# Substitutions in a minibinder against a bacterial restriction endonuclease domain-containing protein

The target is a bacterial restriction endonuclease domain-containing protein.

Target sequence: MNYSHPISLKTLVQEDDIGVNAPIIHQSVIARLTAGLYPLYQSKKIPFEPLPETMLTEGYSSPVPDVLLYDHQTEEAKVIIEVCQNSGLKHDTSKIVKLIEDNAYGILEGFVFNYKTQQWLRYRLGDGGVATNSSFSEVLQVDLNTFV

Starting binder sequence: QTAAEEDARITQVITTLNAFRRSARRAGASREDIGRINELIIRTRELQGKLRMEVRAAKSPAATRRAVDEAAAGLEKLHDEMIELQEQVRRDLQ

This is the structural model for those sequences.
């Protein structure tokens, strides 16, 4: 069920997305994902460290995923996760598909979580530009939905 | 030379570059030198992505061979640049 907001959701999300302040719900999801995944990294059940809001590379215009899984061996993010609401879904899905298929950062898998609908989309390197409805990470062998 | 073989060669160069960046960081390389290594890694990964895209889109064995030949030429250039950069970073650390 979608309701129109008196102020454009695009306007509100845009101001929050420029890094001044994210909505509490958006930040809470990031925190839950990071905190849920971190014990798995510490116990070596996953090989990559979950990090919130971290640059993909050192540089002027580096993208900053909401959560990434960092490989200390290669110094690359292998999984990225974007958190959005309805108005950001198409943008974030297109963003992860491009980031993965350009291959510039070594990313194998990306997710978009819509906290309004609780829906997940997954994109894996080589999926031909089409995201699927899944919260399961083949790279990590975990269901990300268990942490939100 | 097959597309799979060329893809693997690119992966080996990326692996070498990642190890080079890690070693340079441990040795205290400048931010400028680390940035040069990062740029080379990005360009090498982009070459691999281009190869994969062109092979997927190829409609003939000749188109596949062209994609592979272009990737091989690009990789040779990037590998030469890696060697030059390794020497530069070594000099800068002295």

All structures and outcomes described here come from computation, and none has been measured.

## R21H and R25H

The first candidate replaces two arginines in binder helix 1 with histidine and scores below the starting design, which serves as the reference. Neither design can be placed reliably on the target, so contacts cannot explain the difference. Histidine is shorter than arginine and mostly neutral, and the loss of reach or charge may matter.

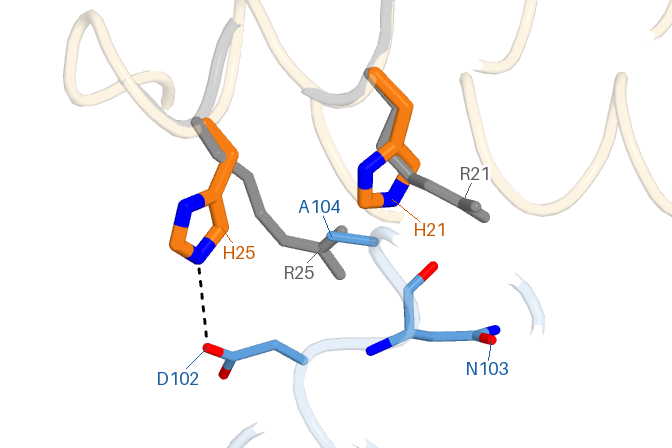
R21H and R25H with target D102, N103 and A104, the earlier binder overlaid on the new pose (old side chains gray, new ones orange, target residues blue). Here and below, any dashes link polar atoms that lie close in one sampled model; the description keeps to bonds found in a majority of the models.

## I34T and E46L

Together, I34T and E46L in helix 2 are predicted to be damaging. One makes a hydrophobic position polar, and the other makes an acidic position hydrophobic. The binding mode remains uncertain, and their effects cannot be separated.

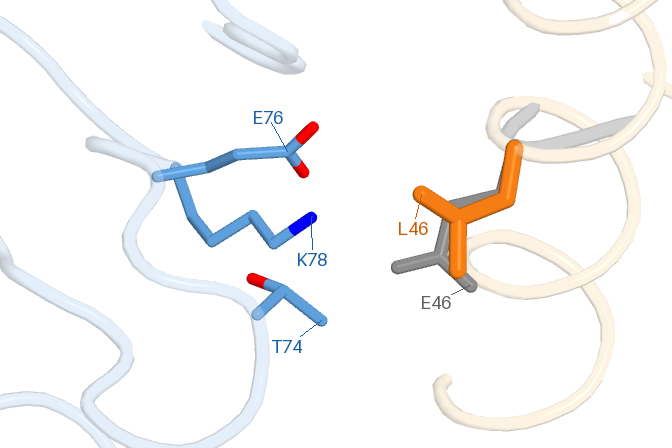
E46L with target T74, E76 and K78, the earlier binder overlaid on the new pose.

## R52V

R52V, also in helix 2, scores below the reference. A long, positive side chain gives way to a short, branched one that is less suited to helices. Either property could contribute, but there is no dependable model of the complex to distinguish them.

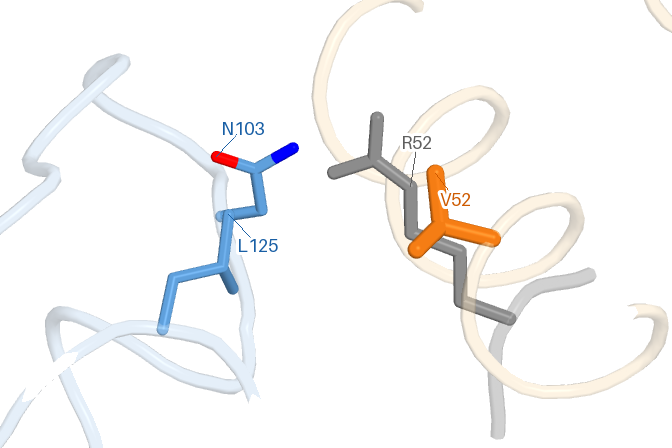
R52V with target N103 and L125.

## R45M

The helix 2 substitution R45M is predicted to be damaging, and the starting design remains the reference. Methionine keeps much of arginine's length but lacks its charged tip. This suggests a role for the charge, although the binder's placement is still unresolved.

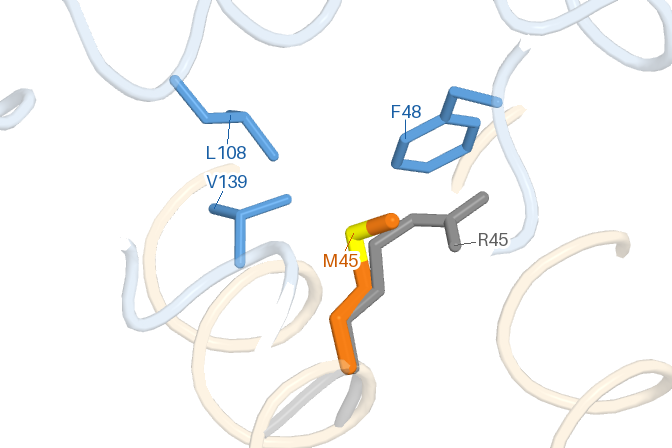
R45M with target F48, L108 and V139, the earlier binder overlaid on the new pose.

## E46K

Reversing a charge in helix 2 with E46K is predicted to be advantageous, and this candidate becomes the reference. The binder now settles into a defined position, with K46 resting against target A104. Target D102 lies in the same loop, so lysine may suit the local charge better than glutamate does, although no salt bridge is modelled for it.

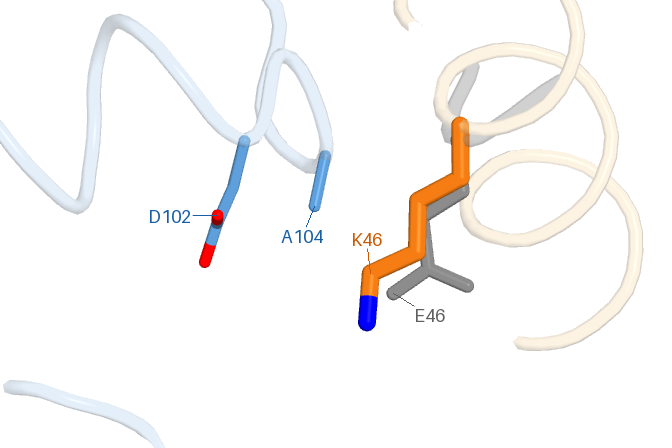
E46K with target D102 and A104.

## I42D

With I42D in helix 2, the candidate scores far below the reference. Binder I42 only grazes target T57, A104 and Y105, yet with aspartate there the complex loses its defined arrangement. A likely reason is the cost of bringing a short, charged side chain out of water against a largely nonpolar patch.

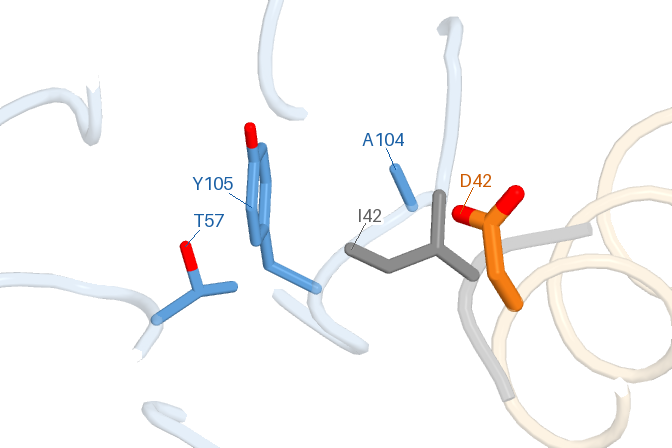
I42D with target T57, A104 and Y105.

## G35V

G35V in helix 2 scores above the reference and is carried forward with E46K. Glycine makes no consistent target contact, whereas valine lies against target loop residues G59 and Y60. One helical turn away, binder N38 gains hydrogen bonds to target T57 and the backbone of E58. The small hydrophobic side chain appears to fill a gap and help seat the helix on this loop.

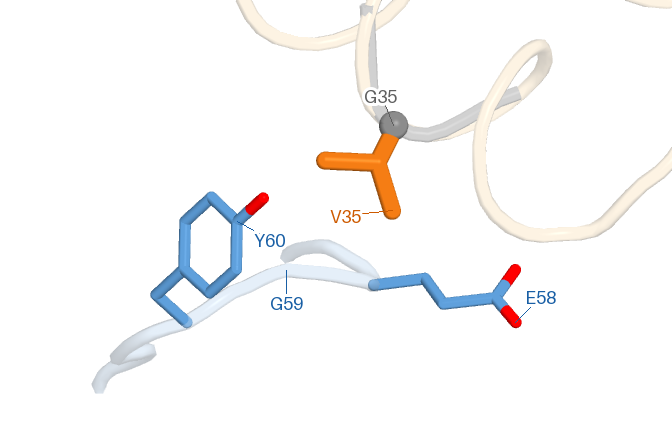
G35V with target E58, G59 and Y60.

## K46L

Changing the helix 2 lysine to leucine, K46L, is predicted to be strongly damaging. K46 contacts target A104 in the reference, while the candidate has no reliable placement. Leucine could in principle pack against alanine too, so lysine probably contributes through its charge or longer reach.

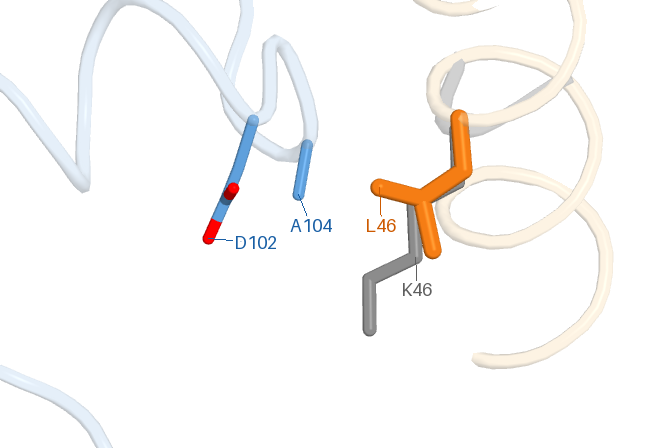
K46L with target D102 and A104.

## I14M and G49N

The candidate combining I14M in helix 1 with G49N in helix 2 scores far below the reference. Beforehand, binder I14 has no persistent target contact and G49 just brushes target N103; afterwards, the binding mode is uncertain. Asparagine may crowd the target loop, or methionine may disturb the binder's own packing, and the pair does not reveal which.

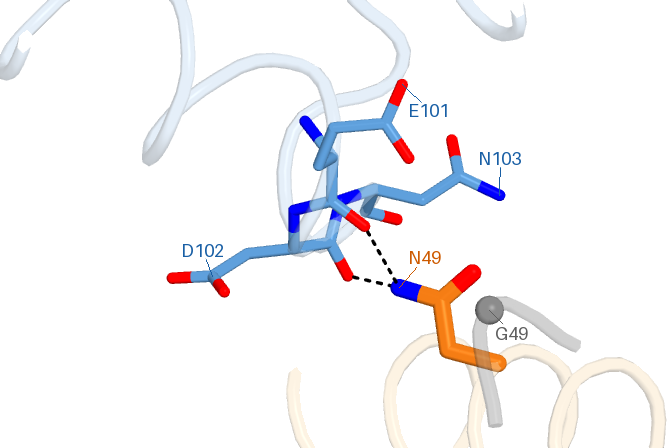
G49N with target E101, D102 and N103.

## R22T and R52V

R22T in helix 1 and R52V in helix 2 are jointly predicted to be highly damaging. Binder R22 hydrogen-bonds to the backbone of target Q73, whereas threonine only skims E75. Valine at binder position 52 gives up light contacts with target N103 and L125. Binder R21 gains packing against target E75, but N38 loses its bond to the target E58 backbone. Both substitutions remove reach and positive charge, and R52V has already scored lower alone, so the drop cannot be assigned wholly to R22T.

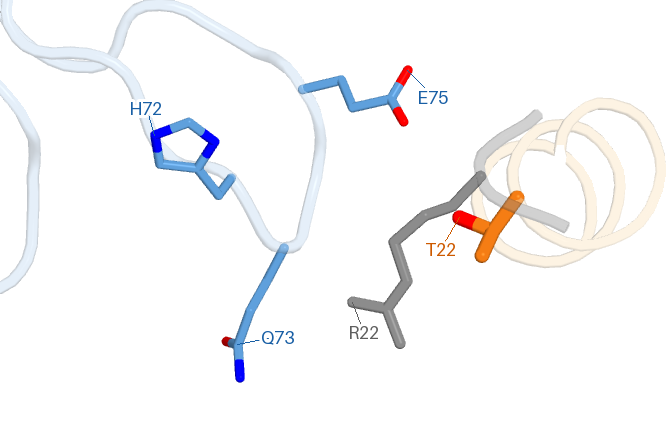
R22T with target H72, Q73 and E75.

## R31W and E39D

The helix 2 pair R31W and E39D is predicted to be tolerated: it scores about level with the reference and is not retained. Tryptophan lies against target E58, G59 and Y60, where arginine has only a faint contact with the first two. Aspartate loses the marginal contact of binder E39 with target Y60. Target E58 also gains packing from binder I34 and V35 and a hydrogen bond from N38. The added contacts bring no net benefit, either because they contribute little or because the substitutions offset each other.

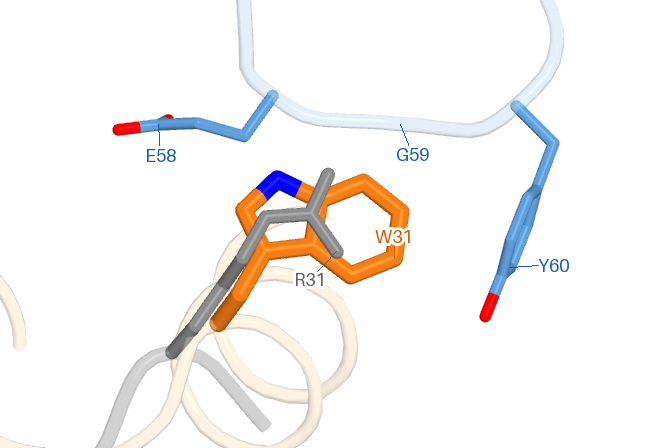
R31W with target E58, G59 and Y60.

## N38S and T44V

Introducing N38S and T44V into helix 2 is predicted to be advantageous, and both enter the reference. Serine hydrogen-bonds to target E58, replacing asparagine's bonds to T57 and the E58 backbone. Binder I34 and V35 now pack against target E58, and binder R22 against target Q73. The smaller serine may let the helix sit closer. Position 44 makes no lasting target contact with either side chain, but an indirect contribution from valine remains possible.

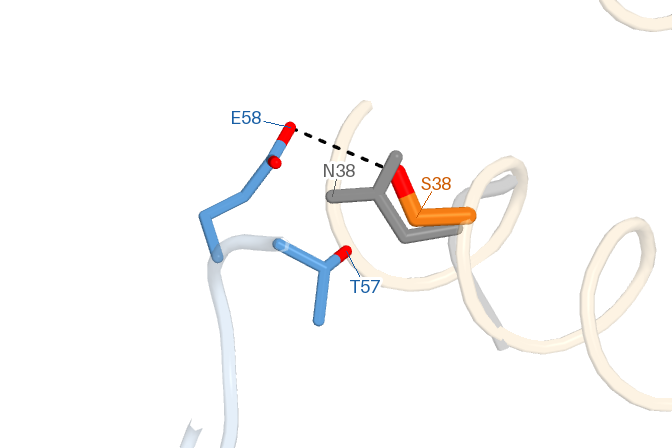
N38S with target T57 and E58.

## R22K and I42R

This candidate carries R22K in helix 1 and I42R in helix 2, and it scores far below the reference. Lysine keeps arginine's packing against target E75, loses that against Q73 and bonds to the H72 backbone. Where binder I42 rests on target T57 and A104, arginine hydrogen-bonds to T57 and lies against A104 and Y105. These contacts do not readily explain so large a drop. As with I42D, a charge on this patch may be costly, though R22K could share responsibility.

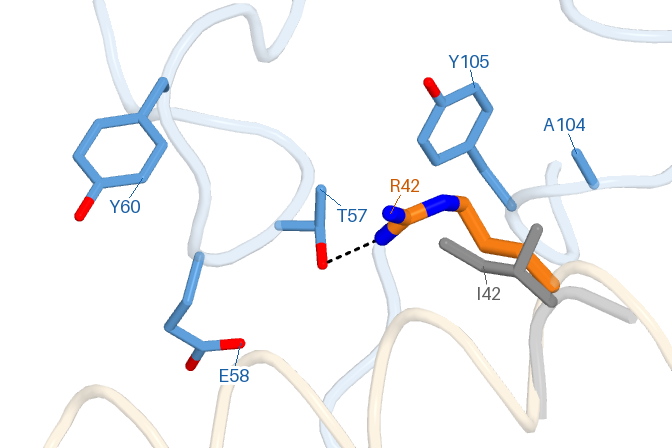
I42R with target T57, E58, Y60, A104 and Y105.

## R45Q

On its own, R45Q in helix 2 is predicted to be severely damaging. Binder R45 forms a salt bridge with target E76, makes a backbone hydrogen bond with N103 and lies along N103, A104 and G106, despite the nearby positive charge of target K78. With glutamine, the binder can no longer be placed with confidence. Taken with R45M, this suggests that neither a polar nor a hydrophobic neutral side chain can stand in for arginine.

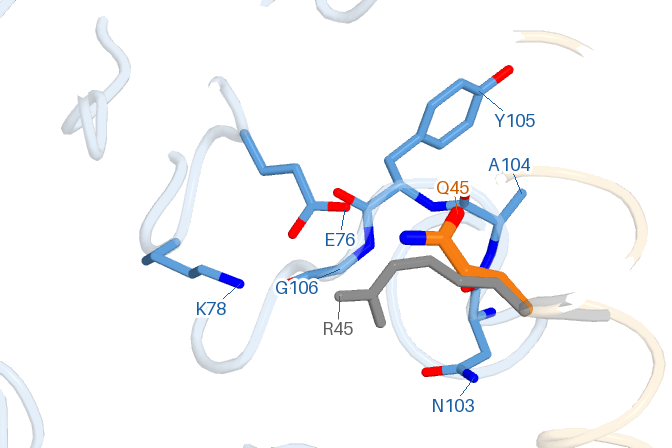
R45Q with target E76, K78 and N103 to G106, the candidate overlaid on the earlier design's pose.

## V35H and I42M

V35H and I42M, both in helix 2, give a candidate that scores below the reference. Histidine contacts target E58 as valine does, while methionine keeps target A104 and exchanges T57 for Y105. The similar contacts leave the cause unclear, but compact, branched side chains may fit better at one or both positions.

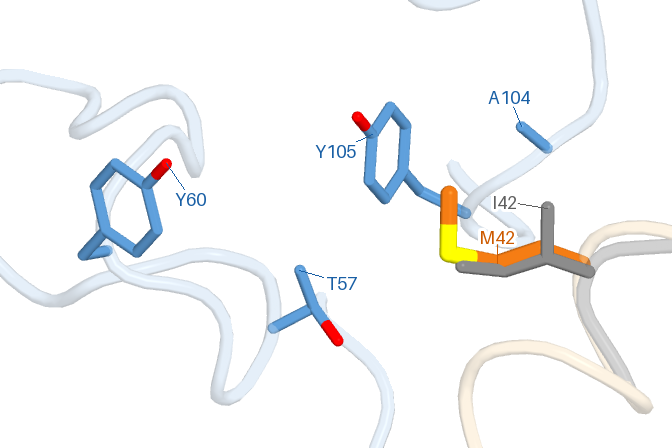
I42M with target T57, Y60, A104 and Y105.

## R21K and R22E

The adjacent helix 1 substitutions R21K and R22E are predicted to be strongly damaging. Binder R21 bonds to the backbone of target T74 and forms a salt bridge with E75, whereas lysine merely grazes E58. Glutamate at binder position 22 replaces packing against target Q73 and E75 with a negative charge beside E75. Binder R25 also loses its salt bridge and packing with target E75, and binder N18 leaves target T74, although R45 gains packing against target E76. Repulsion and lost arginine bonds plausibly combine to loosen helix 1 from the target.

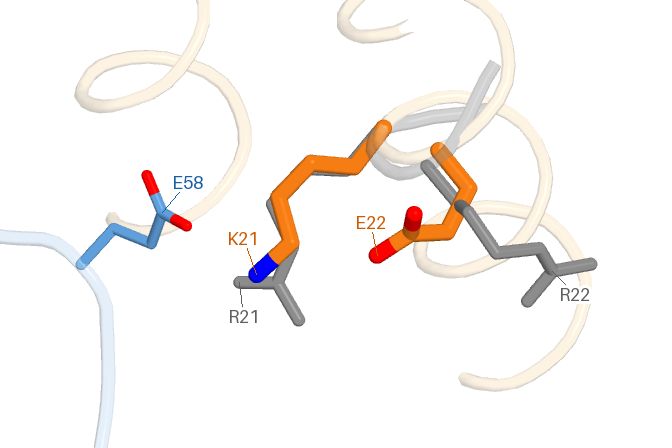
R21K and R22E with target E58, the earlier binder overlaid on the new pose.

## I34M and A62G

With I34M in helix 2 and A62G in helix 3, the candidate scores above the reference and replaces it. Methionine touches target E58 more lightly than isoleucine does, and binder position 62 has no regular target contact before or after. The contacts do not account for the gain, and neither substitution can be credited alone.

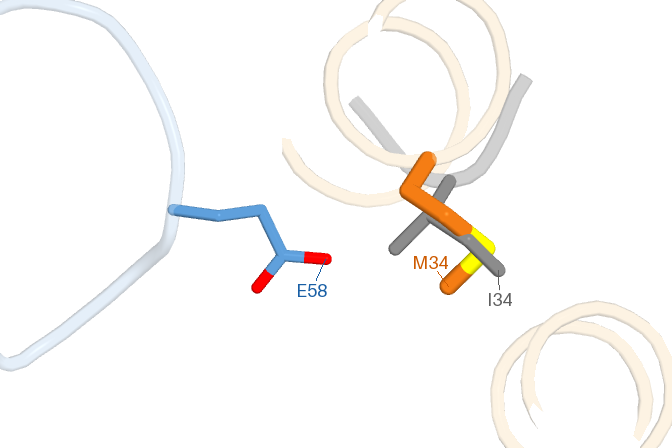
I34M with target E58.

## N18K and K46D

Pairing N18K in helix 1 with K46D in helix 2 is predicted to be highly damaging. In the reference, binder N18 rests against target T74 and binder K46 against target A104; the candidate has no well-defined binding mode. An acidic residue at position 46 reverses the charge introduced by E46K and is a plausible cause, although N18K may add to the loss.

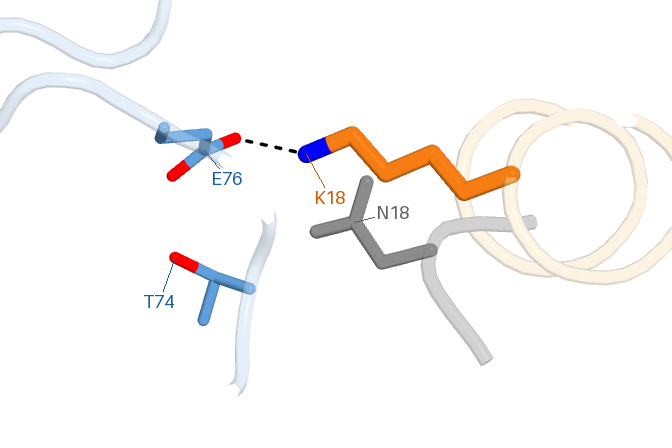
N18K with target T74 and E76.

## The final design and what the target favors

The best design carries I34M, G35V, N38S, T44V, E46K and A62G. It scores far above the starting design, and its interface is predicted with confidence.

Final binder sequence: QTAAEEDARITQVITTLNAFRRSARRAGASREDMVRISELIIRVRKLQGKLRMEVRAAKSPGATRRAVDEAAAGLEKLHDEMIELQEQVRRDLQ

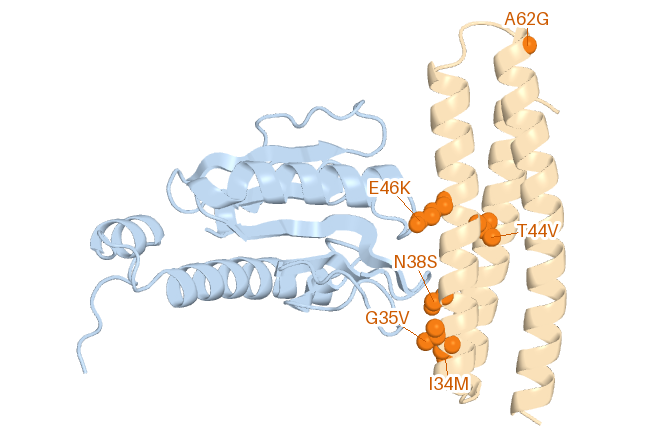
The whole final complex, with the target pale blue, the binder pale orange and side chains that differ from the start as orange spheres.

The predictions favor a binder that presents long, positive side chains from helices 1 and 2 to the target's acidic E58, E75 and E76. On helix 1, R21 forms a salt bridge with target E75 and bonds to the T74 and E75 backbone. Binder R22 bonds to the target Q73 backbone, R25 pairs with target E58 and E75, and N18 rests on target T74. These binder positions are changed only in paired substitutions, so their individual importance is less certain.

On helix 2, single substitutions support arginine at position 45, spanning target E76 and the N103 to G106 loop, and lysine at position 46, against target A104. The models also favor an uncharged, hydrophobic isoleucine at position 42, over target T57, A104 and Y105. Beside target E58, they prefer a compact valine at position 35 and a small hydrogen-bonding serine at position 38, the latter assessed only together with T44V.

The predictions argue against neutral replacements for binder R45 or K46, charged residues at position 42, and acidic residues at positions 22 and 46. They also favor keeping the helix 1 interface arginines and R52. Additional contacts alone, such as those of tryptophan at position 31, do not ensure stronger predicted binding.